# Designing a minibinder for small ribosomal subunit protein uS8

The target is small ribosomal subunit protein uS8.

Target sequence: MALSDSIGDFLTRIRNAQLAMHRATRVLFSKMNSSILEILKEEGYILDYEKQVVDNLPSFIVKLKYYEKSPVISDIVRVSKPGCRRYSKYKDISKAYNGLGIFIISTPKGVMTDYNAHKLKVGGEVLCRVF

Starting binder: SAQRFLMLMKKGYALYPDADPEKRERKRQAVKDILEEYGRMGWAEVFPEASPEDVERIRREAERLLEEIEGGDPKPVLKAMRELIKAVRAAMQ

Predicted structure:
């Protein structure tokens, strides 16, 4: 069975694990989830992630990050949803949280942050917002 | 508000360490913009229930952080950020 909203499930698992103060959480493998996780790691929101098979399913184990007992990911919200897709030109993407947050965008040149999308002058589907 | 400023500074601290100079520069500029915005508002206004001594300590630590940001090395910036966070928490009890 395939999830109808794989990105939504992934984001919910991250959010719930951070609220519960877990050291790690499992999310299902997908190419999109892999791209999002790499951005989260590069931007400093998670410590690391590792692919492995859990209960016969390809998965990622995500090592979560905390500072002074507070989750580094305070908010992670789906923007574009299956029933309501959200697309933007690079110029129309505003800064998240005074520039300390990011938007993750699926563009013709790949999945990237709002900063990289602006730098490359590409628009796309706004997948999620992270703070 | 005082709670929002603390949240922003803690987030800046947690995200600031970055090996990529371009990403670090973006975070540096975001922290600088936040400090300048709240400084223009006035630290006494941001922390209306804090003592004058606590407000002055926050002002000094914020100025120190601004100076270290211009220096470019992430270790002194992280140290200055930690000290500012301590001063803010002390003022908020």
């Amino acid at each position: 069975m395939a999830l109808s909203d794989s990105i939504g499930d992934f984001l919910t698992r991250i959010r719930n694990a951070q609220l519960a103060m877990h050291r790690a959480t499992r999310v299902l493998f997908s190419k999109m989830n892999s791209s999002i996780l790499e951005i989260l790691k590069e931007e400093g929101y998670i410590l690391d992630y590792e692919k492995q098979v859990v209960d016969n399913l390809p998965s990622f184990i995500v090592k979560l990050k905390y500072y002074e007992k507070s989750p580094v990911i305070s908010d992670i919200v789906r923007v574009s949803k299956p029933g309501c897709r959200r697309y933007s030109k690079y110029k129309d993407i505003s800064k998240a949280y005074n520039g300390l947050g990011i938007f993750i965008i699926s563009t013709p040149k790949g999945v990237m942050t709002d900063y990289n999308a602006h730098k490359l002058k590409v628009g796309g589907e706004v997948l999620c917002r992270v703070f | 508000s005082a709670q929002r400023f603390l949240m922003l500074m803690k987030k800046g601290y947690a995200l600031y360490p970055d090996a990529d100079p371009e990403k670090r520069e973006r975070k540096r500029q975001a922290v600088k913009d936040i400090l300048e915005e709240y400084g223009r508002m006035g630290w006494a206004e941001v922390f209306p229930e804090a003592s004058p001594e606590d407000v002055e300590r926050i002002r000094r630590e914020a100025e120190r952080l601004l100076e270290e940001i211009e220096g470019g090395d992430p270790k002194p910036v992280l140290k200055a950020m930690r000290e500012l966070i301590k001063a803010v928490r002390a003022a908020m009890q």

All structures and outcomes here are computed predictions, and real binding may differ.

1. Binder E22, in helix 2, forms a salt bridge with target K119. What does E22->R do? Computed binding goes up sharply, and this design becomes the baseline. R22 has no stable partner, but binder M7 and L8 now rest against target Y97, and binder D18 pairs with target K65, while binder K23 loses its bridge to target E43. Removing a negative charge near the target's acidic E42 may let the binder settle better.

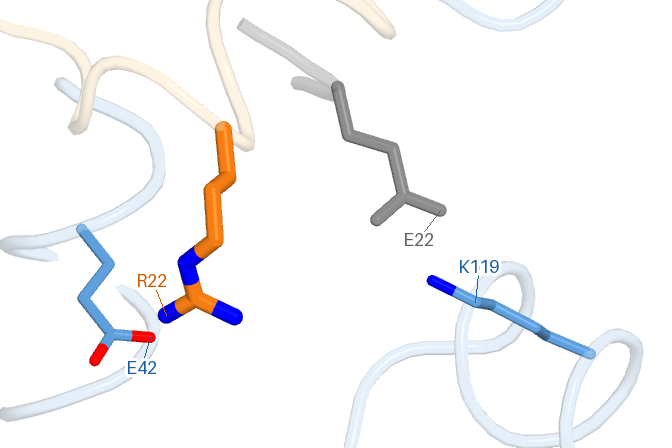
E22->R near target E42 and K119, with the old side chain gray, the new one orange and target residues blue. Dashes in these pictures mark polar contacts in a single prediction; the description keeps to bonds found in a majority of the models.

2. Binder R22 makes no lasting contact with the target. How does R22->M compare? The prediction is about level, so the baseline keeps R22. Methionine finds no steady partner either, which suggests that the earlier gain comes more from losing glutamate than from adding a positive charge.

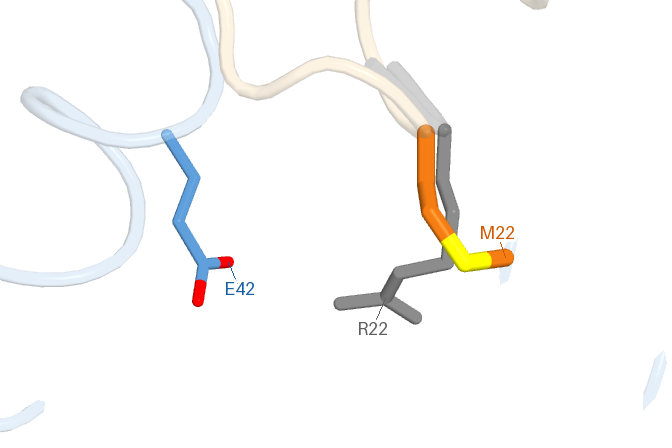
R22->M beside target E42.

3. Binder L8, in helix 1, nestles against target Y97, N98, L100 and F131. What follows from L8->Y? The variant comes out behind in the prediction and is dropped. Tyrosine keeps the hydrophobic partners and hydrogen-bonds to target N98, but binder R4 loses its own bond to N98, and binder M7 and D20 also lose contacts. The larger ring probably displaces its neighbors.

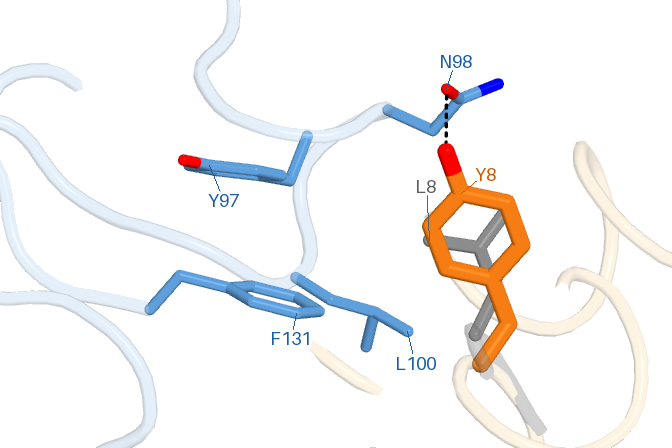
L8->Y among target Y97, N98, L100 and F131.

4. Binder R4 hydrogen-bonds to target N98. Binder K11 bonds to target S74 and the V72 backbone while lying against L100 and F131, and binder loop residue A19 grazes target E42, E43 and G44. How do R4->S, K11->M and A19->N fare together? The design is far less likely to bind, by the model, and is set aside. It cannot be placed reliably on the target. Losing the hydrogen-bonding groups of R4 and K11 is a plausible cause, though the trial isolates no single substitution.

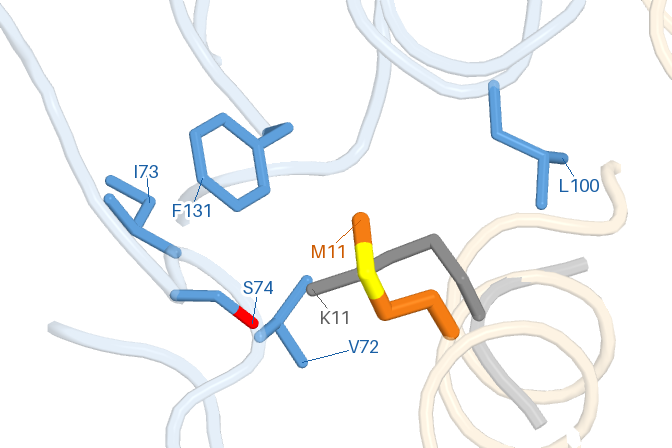
K11->M with target V72, I73, S74, L100 and F131.

5. What happens when L8->D replaces the binder leucine that lies against target Y97, N98, L100 and F131? Computed binding goes down steeply, so L8 stays. Aspartate only skims target L100 and F131, and despite small gains elsewhere, binder R4, M7 and D18 lose interactions. A short, charged side chain seems poorly suited to this greasy patch, where it would give up water without finding a countercharge.

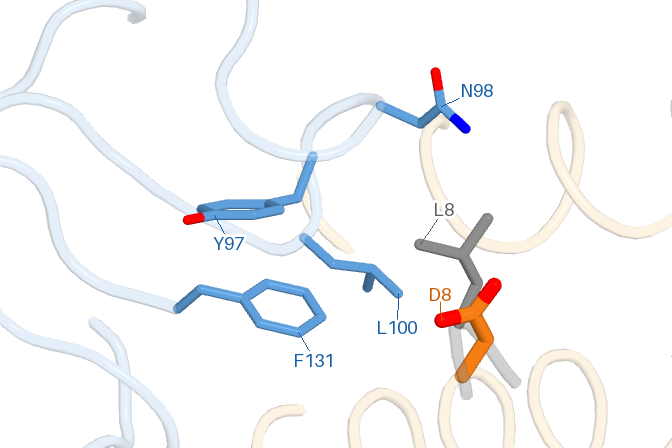
L8->D among target Y97, N98, L100 and F131.

6. Binder K11, in helix 1, hydrogen-bonds to target S74 and the V72 backbone, and leans on target L100 and F131. What is the effect of K11->L alone? It is predicted to diminish binding greatly and is not kept. Leucine still meets L100 and F131 but cannot make the hydrogen bonds. The site appears to need lysine's amino tip as well as its hydrocarbon stem, which also fits trial 4.

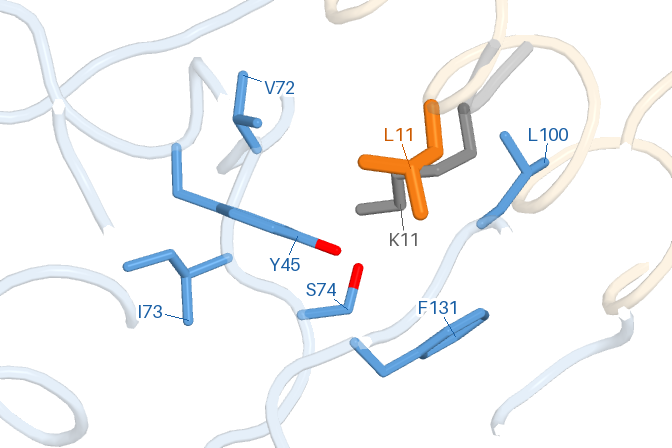
K11->L with target Y45, V72, I73, S74, L100 and F131.

7. Binder A14, in helix 1, touches target Y67 and V72, and its backbone bonds to target K65. Where does A14->D leave the design? It is inferior by the score, and the baseline stands. Aspartate retains the same contacts, so they do not explain the result. Partly burying a charge against nonpolar surfaces may be the cost.

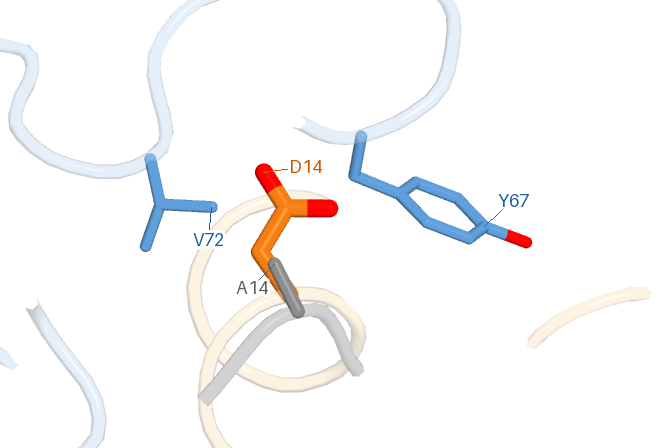
A14->D beside target Y67 and V72.

8. Binder G12, in helix 1, only brushes target L100. What comes of G12->M? The variant falls far behind in the prediction and is discarded. Methionine makes no better contact with L100, while binder R4 lets go of target N98 and binder M7 and L8 leave target Y97. Binder L15 and K23 gain contacts, so the added bulk may shift how the helices sit.

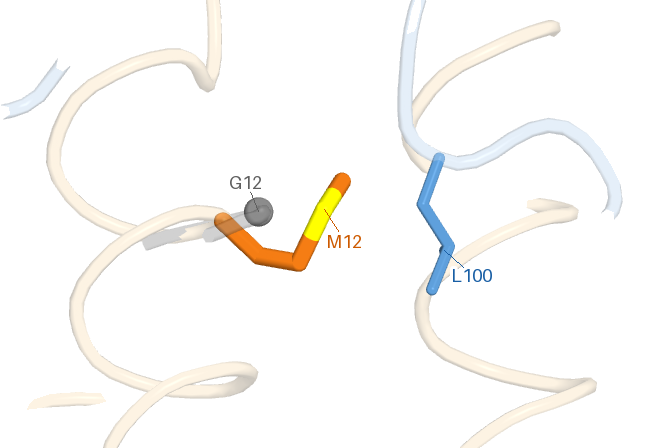
G12->M near target L100.

9. Binder K23, in helix 2, lies against target E42 and E43. How does the model respond to K23->G? Computed binding goes up, and the substitution joins the baseline. Glycine hardly reaches those glutamates, but binder A19 now meets target E43, and binder K10 pairs with target E68. Removing the long side chain may let the binder's loop approach, although binder D20 now sits near the like charge of target E42.

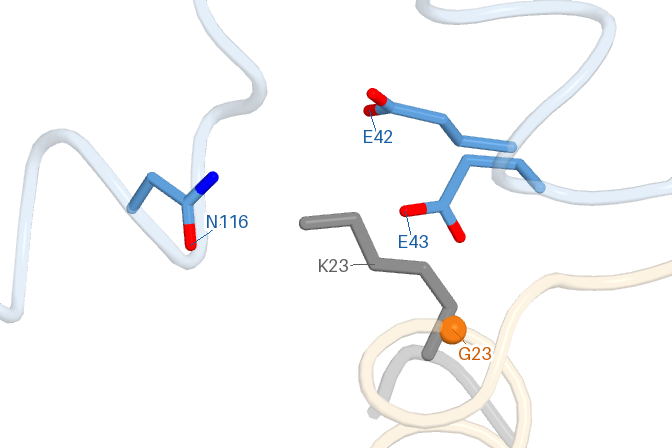
K23->G with target E42, E43 and N116.

10. Binder L8 covers the target patch around L100 and F131, binder D18 forms a salt bridge with target K65, and binder D20 shares a backbone hydrogen bond with target E42. What do L8->T, D18->M and D20->R do in combination? They are predicted to diminish binding severely, and none is kept. T8 merely grazes target L100, M18 touches target K65 without the bridge, and R20 touches target E42 without the backbone bond. Poorer packing at position 8 would echo trial 5, but any of these losses could contribute.

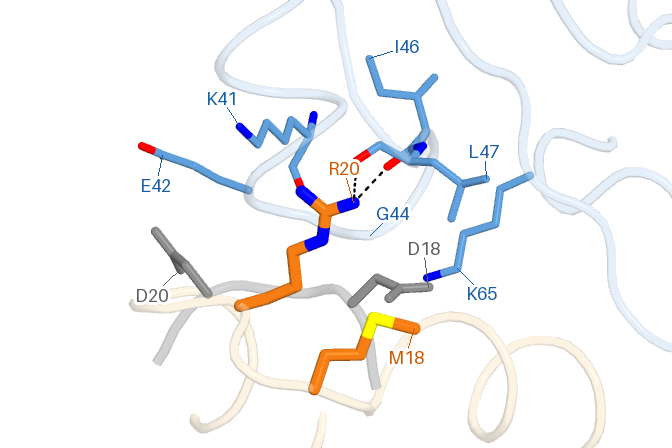
D18->M and D20->R with target K41, E42, G44, I46, L47 and K65.

11. Binder A19 rests on target E43 from the loop. Which way does A19->D move the prediction? The design becomes less likely to bind, by the model, so alanine remains. D19 holds no steady contact, binder D18 parts from target K65, and binder D20 loses its backbone bond to target E42. Repulsion from the target's glutamates probably pushes the loop away.

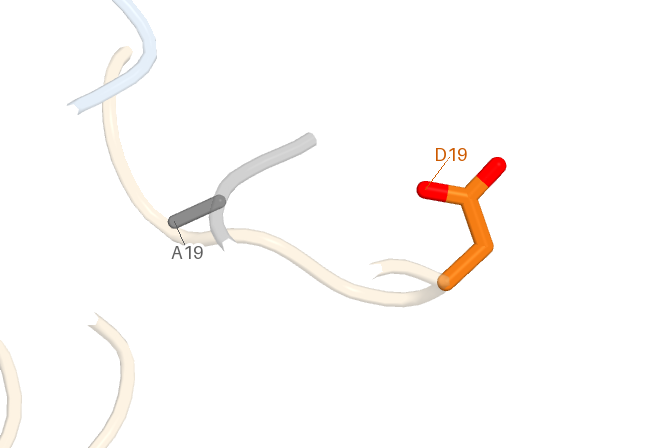
A19->D, with the old binder laid onto the new pose and no target residue close enough to draw.

12. Binder D20 bonds backbone to backbone with target E42, with their negative charges close together. What does D20->S bring? It is predicted to boost binding and is carried forward. Serine preserves that bond and adds another to the E42 backbone. Both the added bond and relief from repulsion are likely to help.

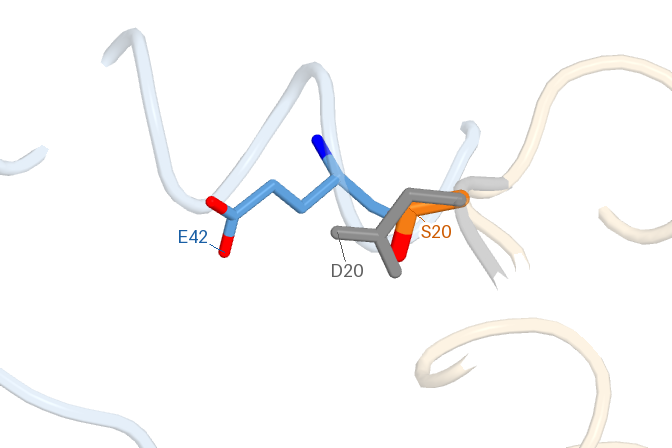
D20->S beside target E42.

13. Binder A14 contacts target K65 and Y67. In helix 2, binder R26 pairs with target E43 and leans on Y115, while binder A30 meets target G99 and L100. How does a design with A14->R, R26->Y and A30->L compare? It is far inferior by the score, leaving the baseline unchanged. R14 and L30 keep the old contacts, but Y26 retains Y115 without the E43 bridge, and binder L8 slips off target F131. The lost bridge or crowding could be responsible, but the effects cannot be separated.

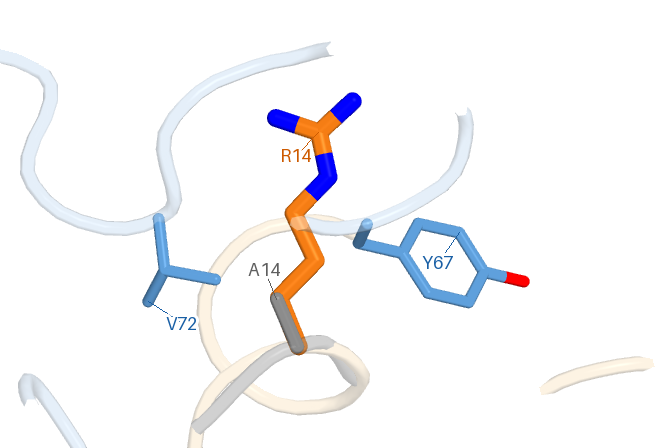
A14->R beside target Y67 and V72.

14. Binder Q29, in helix 2, has no consistent target partner. Does Q29->D matter? Computed binding is essentially unchanged, and Q29 stays. Aspartate makes only glancing contact with target Y115, suggesting a position at the rim of the interface.

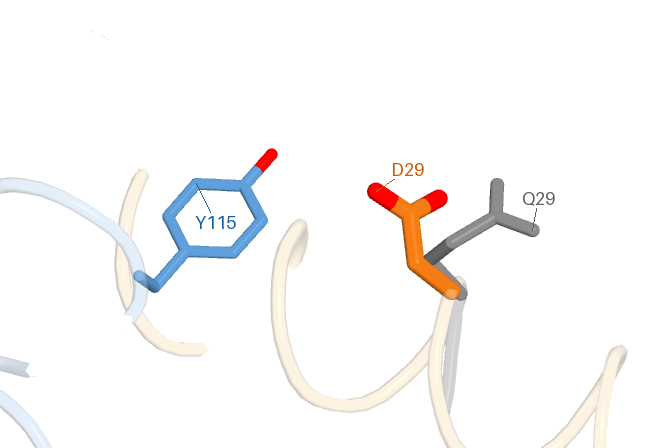
Q29->D near target Y115.

15. Binder M7 touches target Y97 and F131, binder K27 holds target E43 by a salt bridge and a bond to its backbone, and binder G39 has no regular target contact. What results from M7->E, K27->I and G39->K? The design comes out ahead in the prediction and becomes the baseline. E7 still touches target F131, I27 just brushes target E43 and L100, and K39 remains unengaged. Meanwhile, binder E25 pairs with target K119, binder K11 settles against target L100, and binder R26 against target E43. These gains may outweigh the losses, though no one substitution can take the credit.

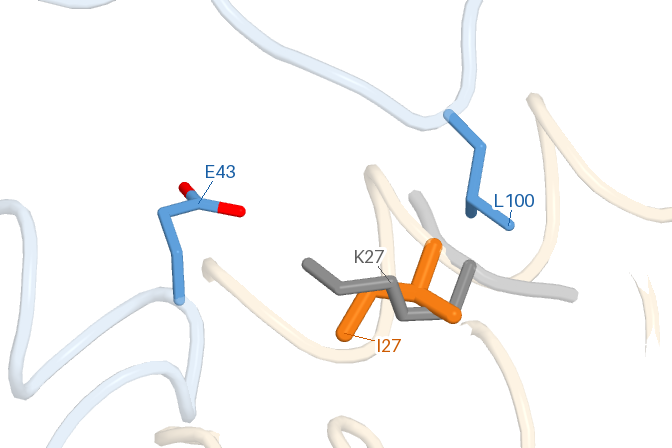
K27->I near target E43 and L100.

16. With binder G12 still in faint contact with target L100, what does G12->L do? Computed binding goes down, and glycine is retained. Leucine finds no stable partner, and binder R4, E7 and L8 lose contact with target N98, F131 and Y97, respectively. As with methionine, bulk here seems to unseat helix 1.

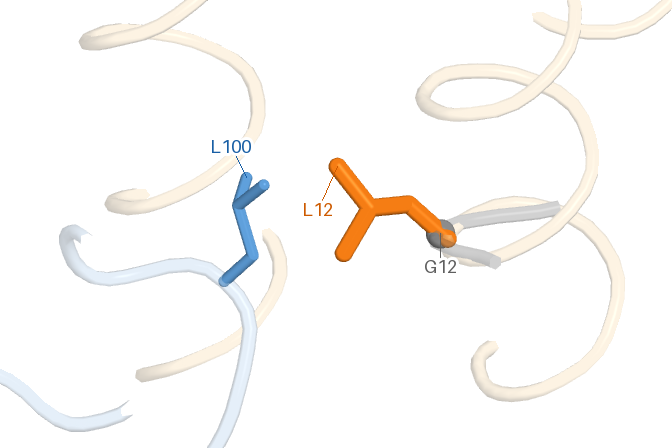
G12->L near target L100.

The best design is the baseline from trial 15, which carries M7->E, D20->S, E22->R, K23->G, K27->I and G39->K. It comes out far ahead of the start in the prediction, with a confidently modelled interface.

Final binder: SAQRFLELMKKGYALYPDASPRGRERIRQAVKDILEEYKRMGWAEVFPEASPEDVERIRREAERLLEEIEGGDPKPVLKAMRELIKAVRAAMQ

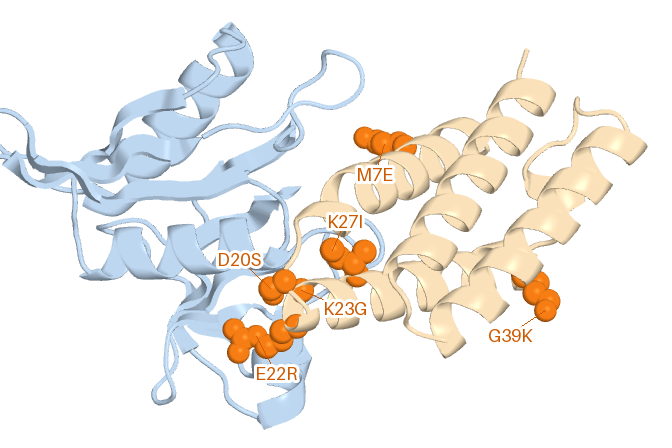
The final complex, with the target pale blue, the binder pale orange and side chains that differ from the start as orange spheres.

The predictions favor a binder whose helix 1 places leucine at position 8 against target Y97, L100 and F131, and lysine at position 11 within bonding reach of target S74 and the V72 backbone. Glycine at 12 and alanine at 14 complete this face. The best design also keeps binder R4 on target N98, D18 on target K65 and R26 on target E43, though none is tested alone.

Near target E42 and E43, the model prefers small, uncharged binder residues: alanine at 19, serine at 20 and glycine at 23. Position 22 accepts arginine or methionine about equally. The predictions disfavor acidic side chains at 14, 19, 20 and 22, aspartate or tyrosine at 8, a purely hydrophobic side chain at 11, and bulk at 12.